The target was a methyl-accepting chemotaxis protein from Oceanospirillaceae.

Target sequence: MSQTLHQLAAQAAQLQQALAGAADSMEQYEYNLQGIQRCAEQISKCVRMVGNNRTAALSARDTRKIMDQLESATDELMELLSK

Starting antibody Fv (heavy chain H:, light chain L:, each numbered sequentially; unprefixed residues are the target's): VH: QVQLQESGPGLVKPSETLSLTCTVSGGSVSKDPYQWGWIRQPPGKGLEWIGSIKFGETPNYNPSLKSRVTISVDTSKNQFSLKMNSMTAADTAVYYCARMRLVVVSEASGRLSLIFDYWGQGTLVTVSS VL: QSALTQPPSVSGAPGQRVAISCTGSSAYIGDDYSVHWYQQLPRTAPKLLIYGGDTRQSGVPDRFSGSQSGTSASLVITGLQPEDEADYFCQSTDEDNTVVVFGTGTKVTVL

Here is the predicted structure of the unmutated complex.
Amino acid sequence: MSQTLHQLAAQAAQLQQALAGAADSMEQYEYNLQGIQRCAEQISKCVRMVGNNRTAALSARDTRKIMDQLESATDELMELLSK
Amino acid sequence: QVQLQESGPGLVKPSETLSLTCTVSGGSVSKDPYQWGWIRQPPGKGLEWIGSIKFGETPNYNPSLKSRVTISVDTSKNQFSLKMNSMTAADTAVYYCARMRLVVVSEASGRLSLIFDYWGQGTLVTVSS
Amino acid sequence: QSALTQPPSVSGAPGQRVAISCTGSSAYIGDDYSVHWYQQLPRTAPKLLIYGGDTRQSGVPDRFSGSQSGTSASLVITGLQPEDEADYFCQSTDEDNTVVVFGTGTKVTVL
């Protein structure tokens, strides 16, 4: 009787720890997915701006700014994908 | 993951020069596309941008502080630094270093703007006789 | 002296909605999404919360939202929580990104 209740209490504690771990993993997954989406949106904006289908030709300075963001967004994306 | 840490004296006498260093780990101070900034916050008050530097380019400074501020990069130590001359009691503040990057804020106009995406813990600098 | 002006404080009870305005000249706040928001919890460094007017950083709850119209930007917190008690700063740059300006700051108090 007391040994069976002890075994059930130990199993409940193990389950509670496993659920806490799964919740932590889900939070990290959501964090990374949000970051991936954000990076993809910024990268897409940069590509459309370089394409310049609806605006005048870009200056060298403006092109450099866009390429800076494209590089930083790509860096962040690659870091998130490595997790 | 990039991390930033300020270091330097916590106490500076009036009229002397503040010298702070920010050590960057998990990234490089010389890497395009990032910029590196200094920000301060007097106790109980708001944030004031001091200046920023992109390696290989001329620094940008807050016009109100420009005459007494110098920001530089030391690639061999992976650090960037702040020197501020002629310190007064009004310069007592927590000093932060931060990484900066551009983000697109308008596709239509082609405008980008700088954000501060990683910050150091901050270091209190007190100016007192 | 600040180019961006915020109310000094706002307050609300848990679960309520609070809004923080950020106003400035068209040099810093225009018809674009040029305003960024930072949260500073007590005795900690600022943390990027929202950028480009309405883009939330990873890990920022969706009860935080941003908007911008004319020379005014707004940070809205719905479903106010005790952990939201902090200082909030807006930030922008000039068109050339040679000058950075922060707002005057707003203290959010949860009653």

All structures and binding outcomes here were computed, and none was measured experimentally.

Step 1 combined H:D32->R (CDR-H1), H:G110->K (CDR-H3) and L:S58->G (CDR-L2). The aspartate had grazed E71, the glycine had grazed M49, and the serine had hydrogen-bonded to R38 and the Y31 and G35 backbones. The modelled interface improved, and this variant became the parent sequence. H:R32 formed salt bridges with D68 and E71, while H:K110 lay against M49 and L58 and hydrogen-bonded to T55 and the M49 backbone. Together these gains probably outweighed the lost CDR-L2 hydrogen bonds.

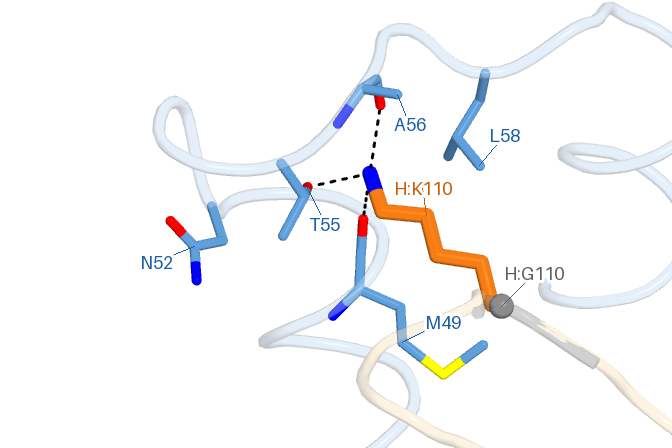
H:G110->K near M49, T55 and L58, with the old residue gray, the new orange and the target blue. Here and below, any dashes link polar atoms that lie close in one sampled model; the text follows the consensus of the predictions, so the two can differ.

Step 2 made H:P33->V, H:M100->L and H:K110->L. The proline had rested on D68, E71 and S72, the methionine had no stable contact, and the lysine had met M49, T55 and L58. The modelled interface deteriorated. H:V33 retained only S72, H:R32 lost D68, and H:L110 packed without hydrogen bonding, any of which may have contributed.

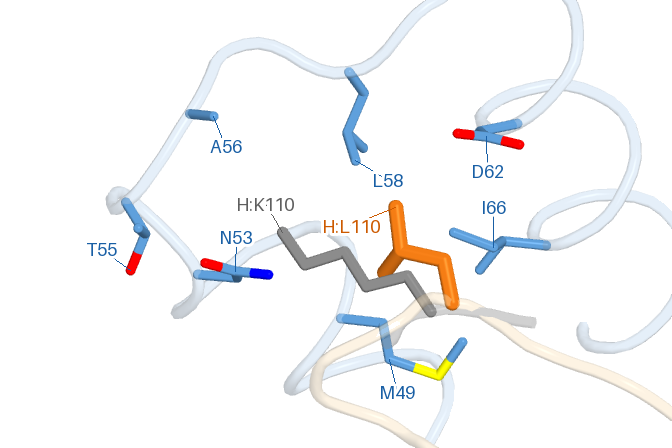
H:K110->L near M49, T55 and L58.

Step 3 tried H:P33->H, H:V104->P and H:K110->A. Besides the proline and lysine contacts above, this involved the valine's packing on Q42, K45 and M49 and its backbone hydrogen bond to Q42. A large deterioration of the modelled interface followed. Proline has no backbone NH to donate, and H:P104 lost Q42, while H:A110 reached only M49. H:H33 hydrogen-bonded to E71 and D75, but neighbouring H:R32 lost its salt bridges.

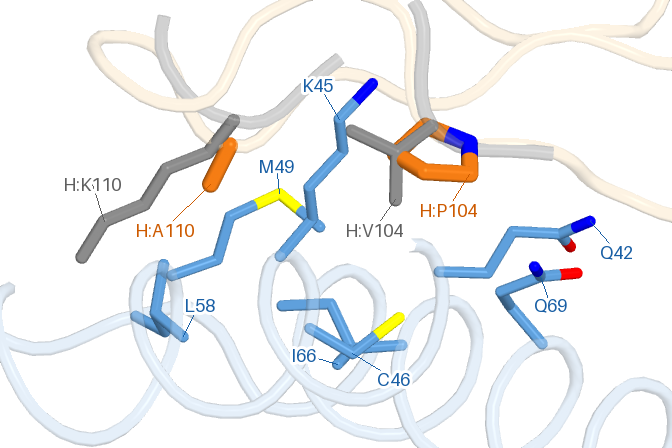
H:V104->P and H:K110->A near Q42, K45, M49 and L58.

Step 4, L:T93->D, replaced a CDR-L3 residue without stable target contacts. The modelled interface improved, and the change entered the parent sequence. The aspartate made no lasting contact either, but L:N97 gained a hydrogen bond to K65, suggesting an indirect effect on the loop.

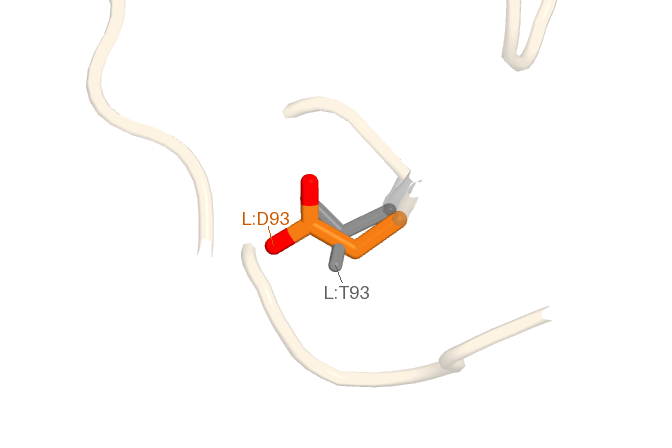
L:T93->D, with no target residue close enough to draw.

In step 5, H:L102->T replaced a CDR-H3 leucine lying against K65. This caused the modelled interface to deteriorate. Threonine only brushed K65, Q69 and S72, and H:R101 stopped packing on S72. The smaller, polar side chain probably covered the lysine's hydrocarbon stem less well.

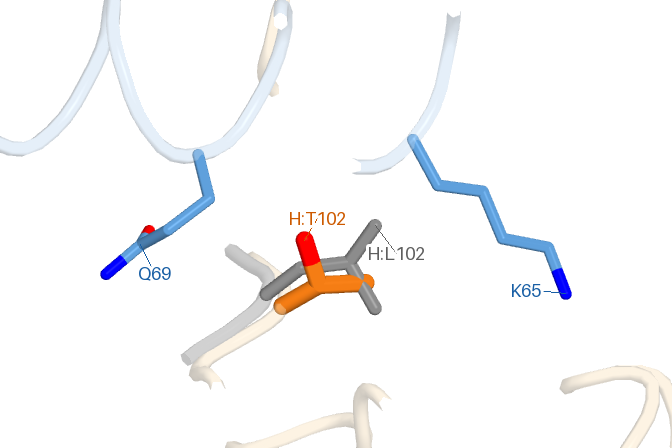
H:L102->T near K65 and Q69.

Step 6 joined H:L102->I, H:V104->Y, H:S106->N and L:Y51->E. The old residues had, respectively, packed on K65, contacted Q42, K45 and M49, grazed M49, and both packed on and hydrogen-bonded to R38. The modelled interface deteriorated sharply. H:I102 touched K65 and Q69, but H:Y104 lost Q42, H:N106 had no stable contact, and framework residue L:E51 scarcely reached R38 or Q42. H:R101 also lost Q69 and sat near the like-charged R38, a possible repulsion.

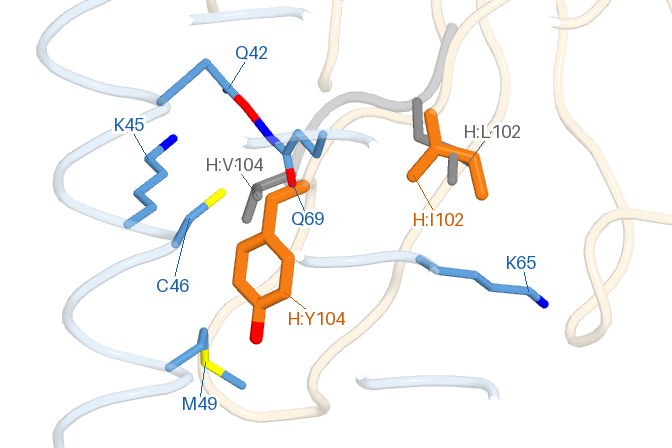
H:V104->Y and H:L102->I near Q42, M49, K65 and Q69.

Step 7 comprised H:R101->H, H:L112->I and L:T55->H. The arginine had engaged Q69, S72 and E76, the leucine K65, I66 and Q69, and the threonine R38. The result was a much deteriorated modelled interface. H:H101 kept only S72, H:I112 lost Q69, and L:H55 merely skimmed R38, E41 and K45. Losing the E76 salt bridge was one plausible cause.

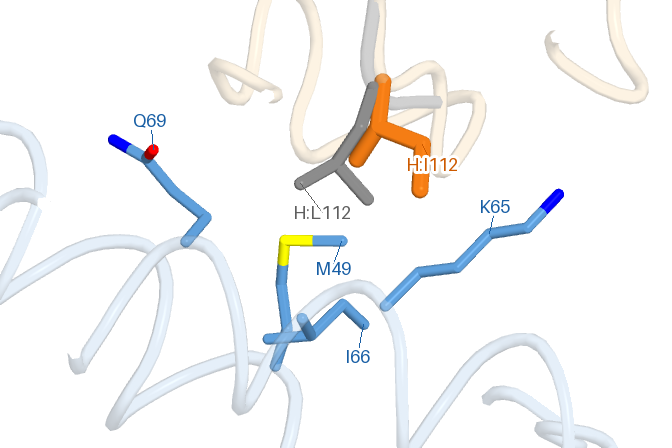
H:L112->I near K65, I66 and Q69.

Step 8, L:N97->K, exchanged the asparagine that hydrogen-bonded to K65. The modelled interface deteriorated. The lysine lay against K65 without that bond, probably because an amide oxygen acceptor had given way to another positive charge.

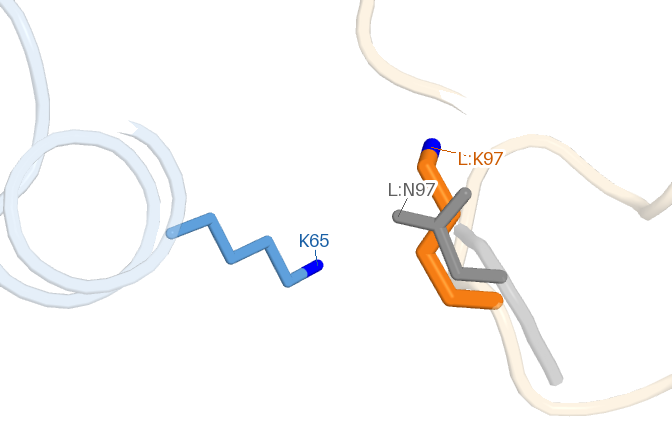
L:N97->K near K65.

Step 9 brought together H:K31->R, H:L102->I, H:V104->L and L:G58->S. The lysine had paired with D75, the leucine had covered K65, the valine had met Q42, K45 and M49, and the glycine had brushed Y31 and R38. The modelled interface was essentially unchanged, and the parent sequence was retained. H:R31 added a salt bridge to E71, H:I102 added Q69, and L:S58 made only glancing contact. H:L104 kept M49 but moved its backbone bond to Q69, which H:R101 and H:L112 released. Gains and losses apparently balanced.

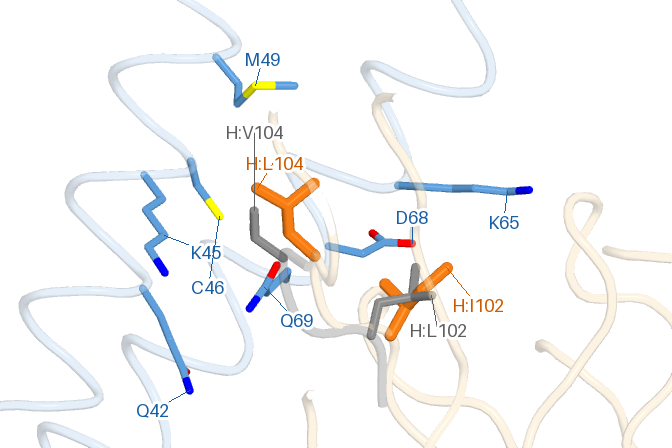
H:V104->L and H:L102->I near Q42, M49, K65 and Q69.

Step 10 made H:V104->K, H:E107->Y, L:Y51->A and L:D96->K. The valine had contacted Q42, K45 and M49, the glutamate had salt-bridged R48, the tyrosine had held R38, and the aspartate had salt-bridged R61. The modelled interface deteriorated severely, and no reliable binding arrangement emerged. Removing acids and adding lysines opposite basic target residues was a likely cause, although no contacts could confirm it.

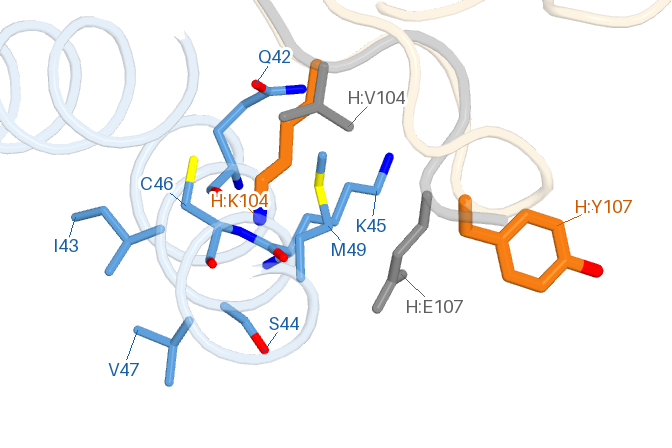
H:V104->K and H:E107->Y laid onto the parent sequence's pose, near Q42, K45 and M49.

Step 11 tested H:P33->V, H:D117->N and L:G58->S. The proline had rested on D68, E71 and S72, the aspartate had no stable contact, and the glycine had brushed Y31 and R38. Deterioration of the modelled interface ensued. H:V33 kept the proline's contacts and L:S58 regained bonds to the Y31 and G35 backbones, but H:R32 lost E71, H:Y34 lost D75 and H:R101 lost S72. Proline's rigidity may have helped position its neighbours.

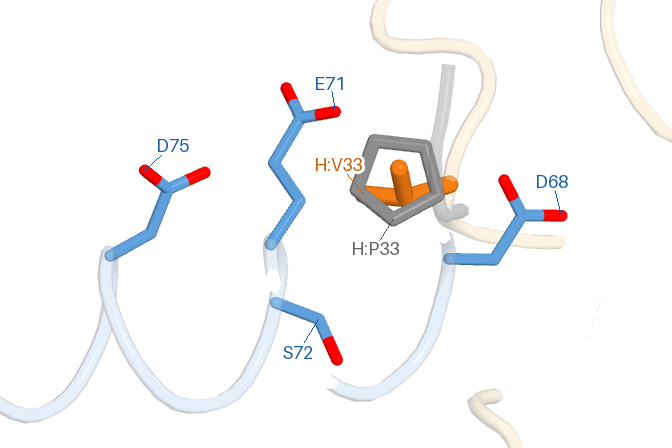
H:P33->V near D68, E71, S72 and D75.

In step 12, H:R101->T replaced the arginine that hydrogen-bonded to Q69, packed on S72 and salt-bridged E76. The modelled interface deteriorated. Threonine bonded only to S72, and H:Y34 lost its bond to D75. Like histidine earlier, it presumably lacked the reach and charge to pair with E76.

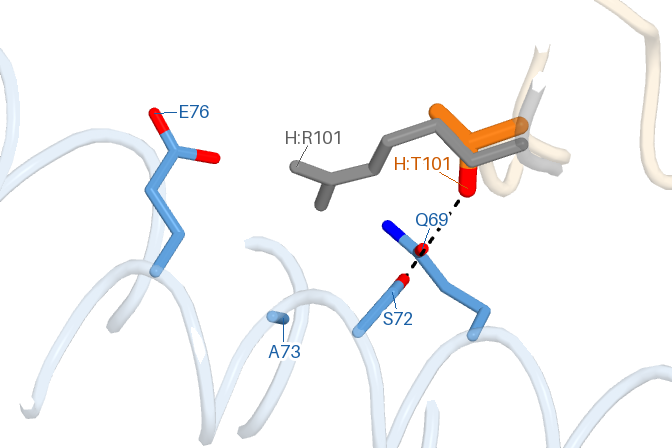
H:R101->T near Q69, S72 and E76.

Step 13 combined H:P33->V, L:Q57->E and L:N97->D, at residues that had respectively packed on D68, E71 and S72, grazed R38, and hydrogen-bonded to K65. The modelled interface deteriorated markedly. L:D97 salt-bridged K65 and L:E57 remained peripheral, but H:V33 lost S72, and the H:R32, H:Y34 and H:R101 losses of step 11 recurred. That again implicated the proline replacement, without explaining the larger decline.

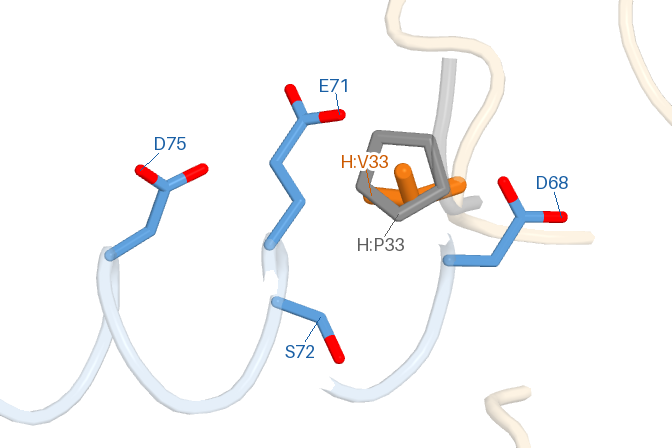
H:P33->V beside D68, E71 and S72.

Step 14 introduced H:A108->S, L:D32->E, L:Y51->F and L:Q57->P. The alanine and aspartate had no stable contacts, the tyrosine had packed on and hydrogen-bonded to R38, and the glutamine had grazed R38. The modelled interface improved, and all these changes passed into the parent sequence. L:F51, lacking the hydroxyl, rested on Q42 instead, while the other new residues made no lasting contact. The contacts did not clearly explain the gain.

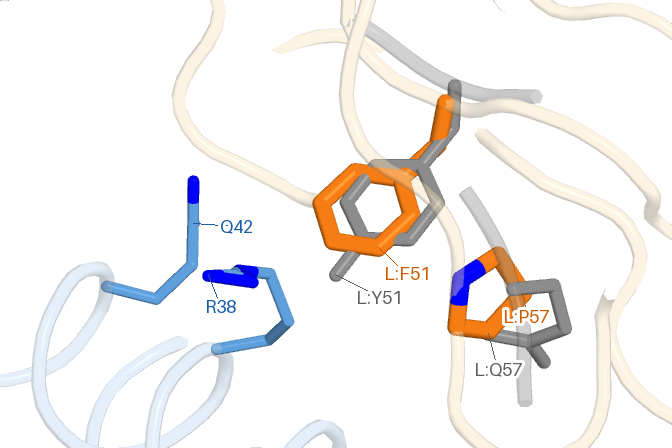
L:Y51->F and L:Q57->P near R38 and Q42.

Step 15 made H:L112->D, H:Y118->E and L:F51->E. The leucine had packed on K65, I66 and Q69, the tyrosine had brushed E79, and the phenylalanine had rested on Q42. There was a large deterioration in the modelled interface. H:D112 salt-bridged K65 but lost I66 and Q69, and neither glutamate made firm contact. As in step 6, which also introduced L:E51, H:R101 lost Q69 and lay near R38. The added charges seemingly could not replace nonpolar packing.

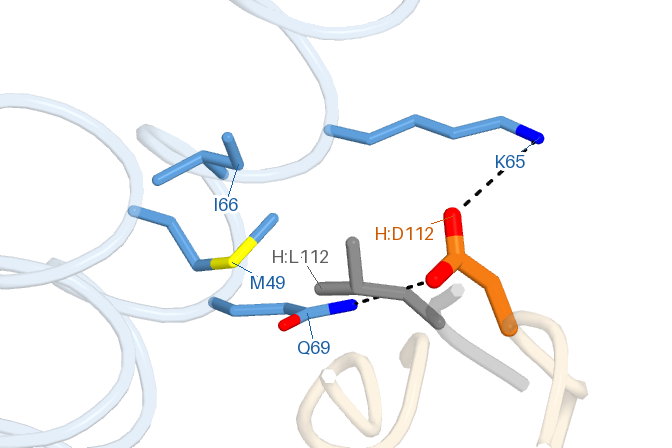
H:L112->D near K65, I66 and Q69.

Step 16, L:D96->S, replaced the aspartate that held R61 through a salt bridge, packing and a backbone hydrogen bond. The modelled interface stayed about the same, as the serine gave up R61 and took over a backbone bond to K65 from L:E95. The R61 pairing thus appeared dispensable, and the parent sequence was kept.

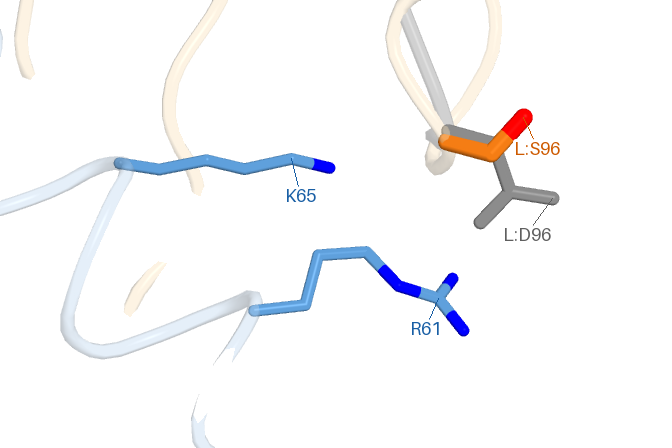
L:D96->S near R61 and K65.

The best design carried the changes from steps 1, 4 and 14, and its confidently modelled interface was greatly improved over the start.

Final sequence: VH: QVQLQESGPGLVKPSETLSLTCTVSGGSVSKRPYQWGWIRQPPGKGLEWIGSIKFGETPNYNPSLKSRVTISVDTSKNQFSLKMNSMTAADTAVYYCARMRLVVVSESSKRLSLIFDYWGQGTLVTVSS VL: QSALTQPPSVSGAPGQRVAISCTGSSAYIGDEYSVHWYQQLPRTAPKLLIFGGDTRPGGVPDRFSGSQSGTSASLVITGLQPEDEADYFCQSDDEDNTVVVFGTGTKVTVL

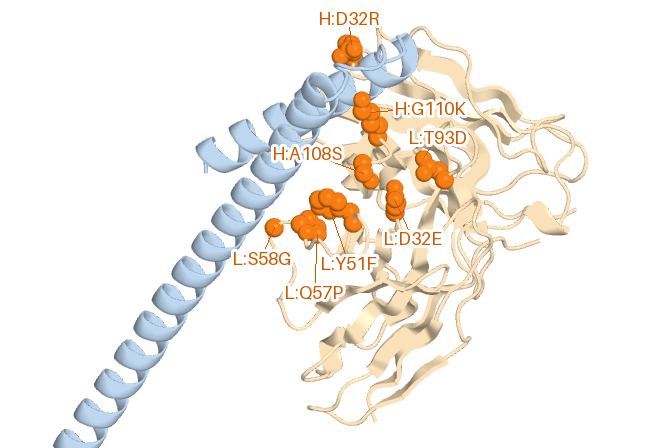
The final complex, with the target pale blue, the binder pale orange and side chains differing from the start as orange spheres.

Overall, the predictions favored positive side chains along the acidic helical face: H:K31 at D75, H:R32 at D68 and E71, H:K54 at D68, and H:R101 at E76, with H:P33 and H:Y34 packed among them. They favored nonpolar residues at H:L102, H:V104 and H:L112 against M49, K65, I66 and their surroundings, and an aromatic ring at L:F51 near Q42. H:K110 supplied reach toward M49 and L58, H:E107 complemented R48, and L:N97 offered K65 a hydrogen bond, apparently aided by L:D93.

Changes that were disfavored on their own were threonine at H:101 or H:102 and lysine at L:97. Replacing H:P33 or H:K110, placing proline, tyrosine or lysine at H:104, and putting acids at H:112 or L:51 also accompanied poorer predictions, but were tested only in combination.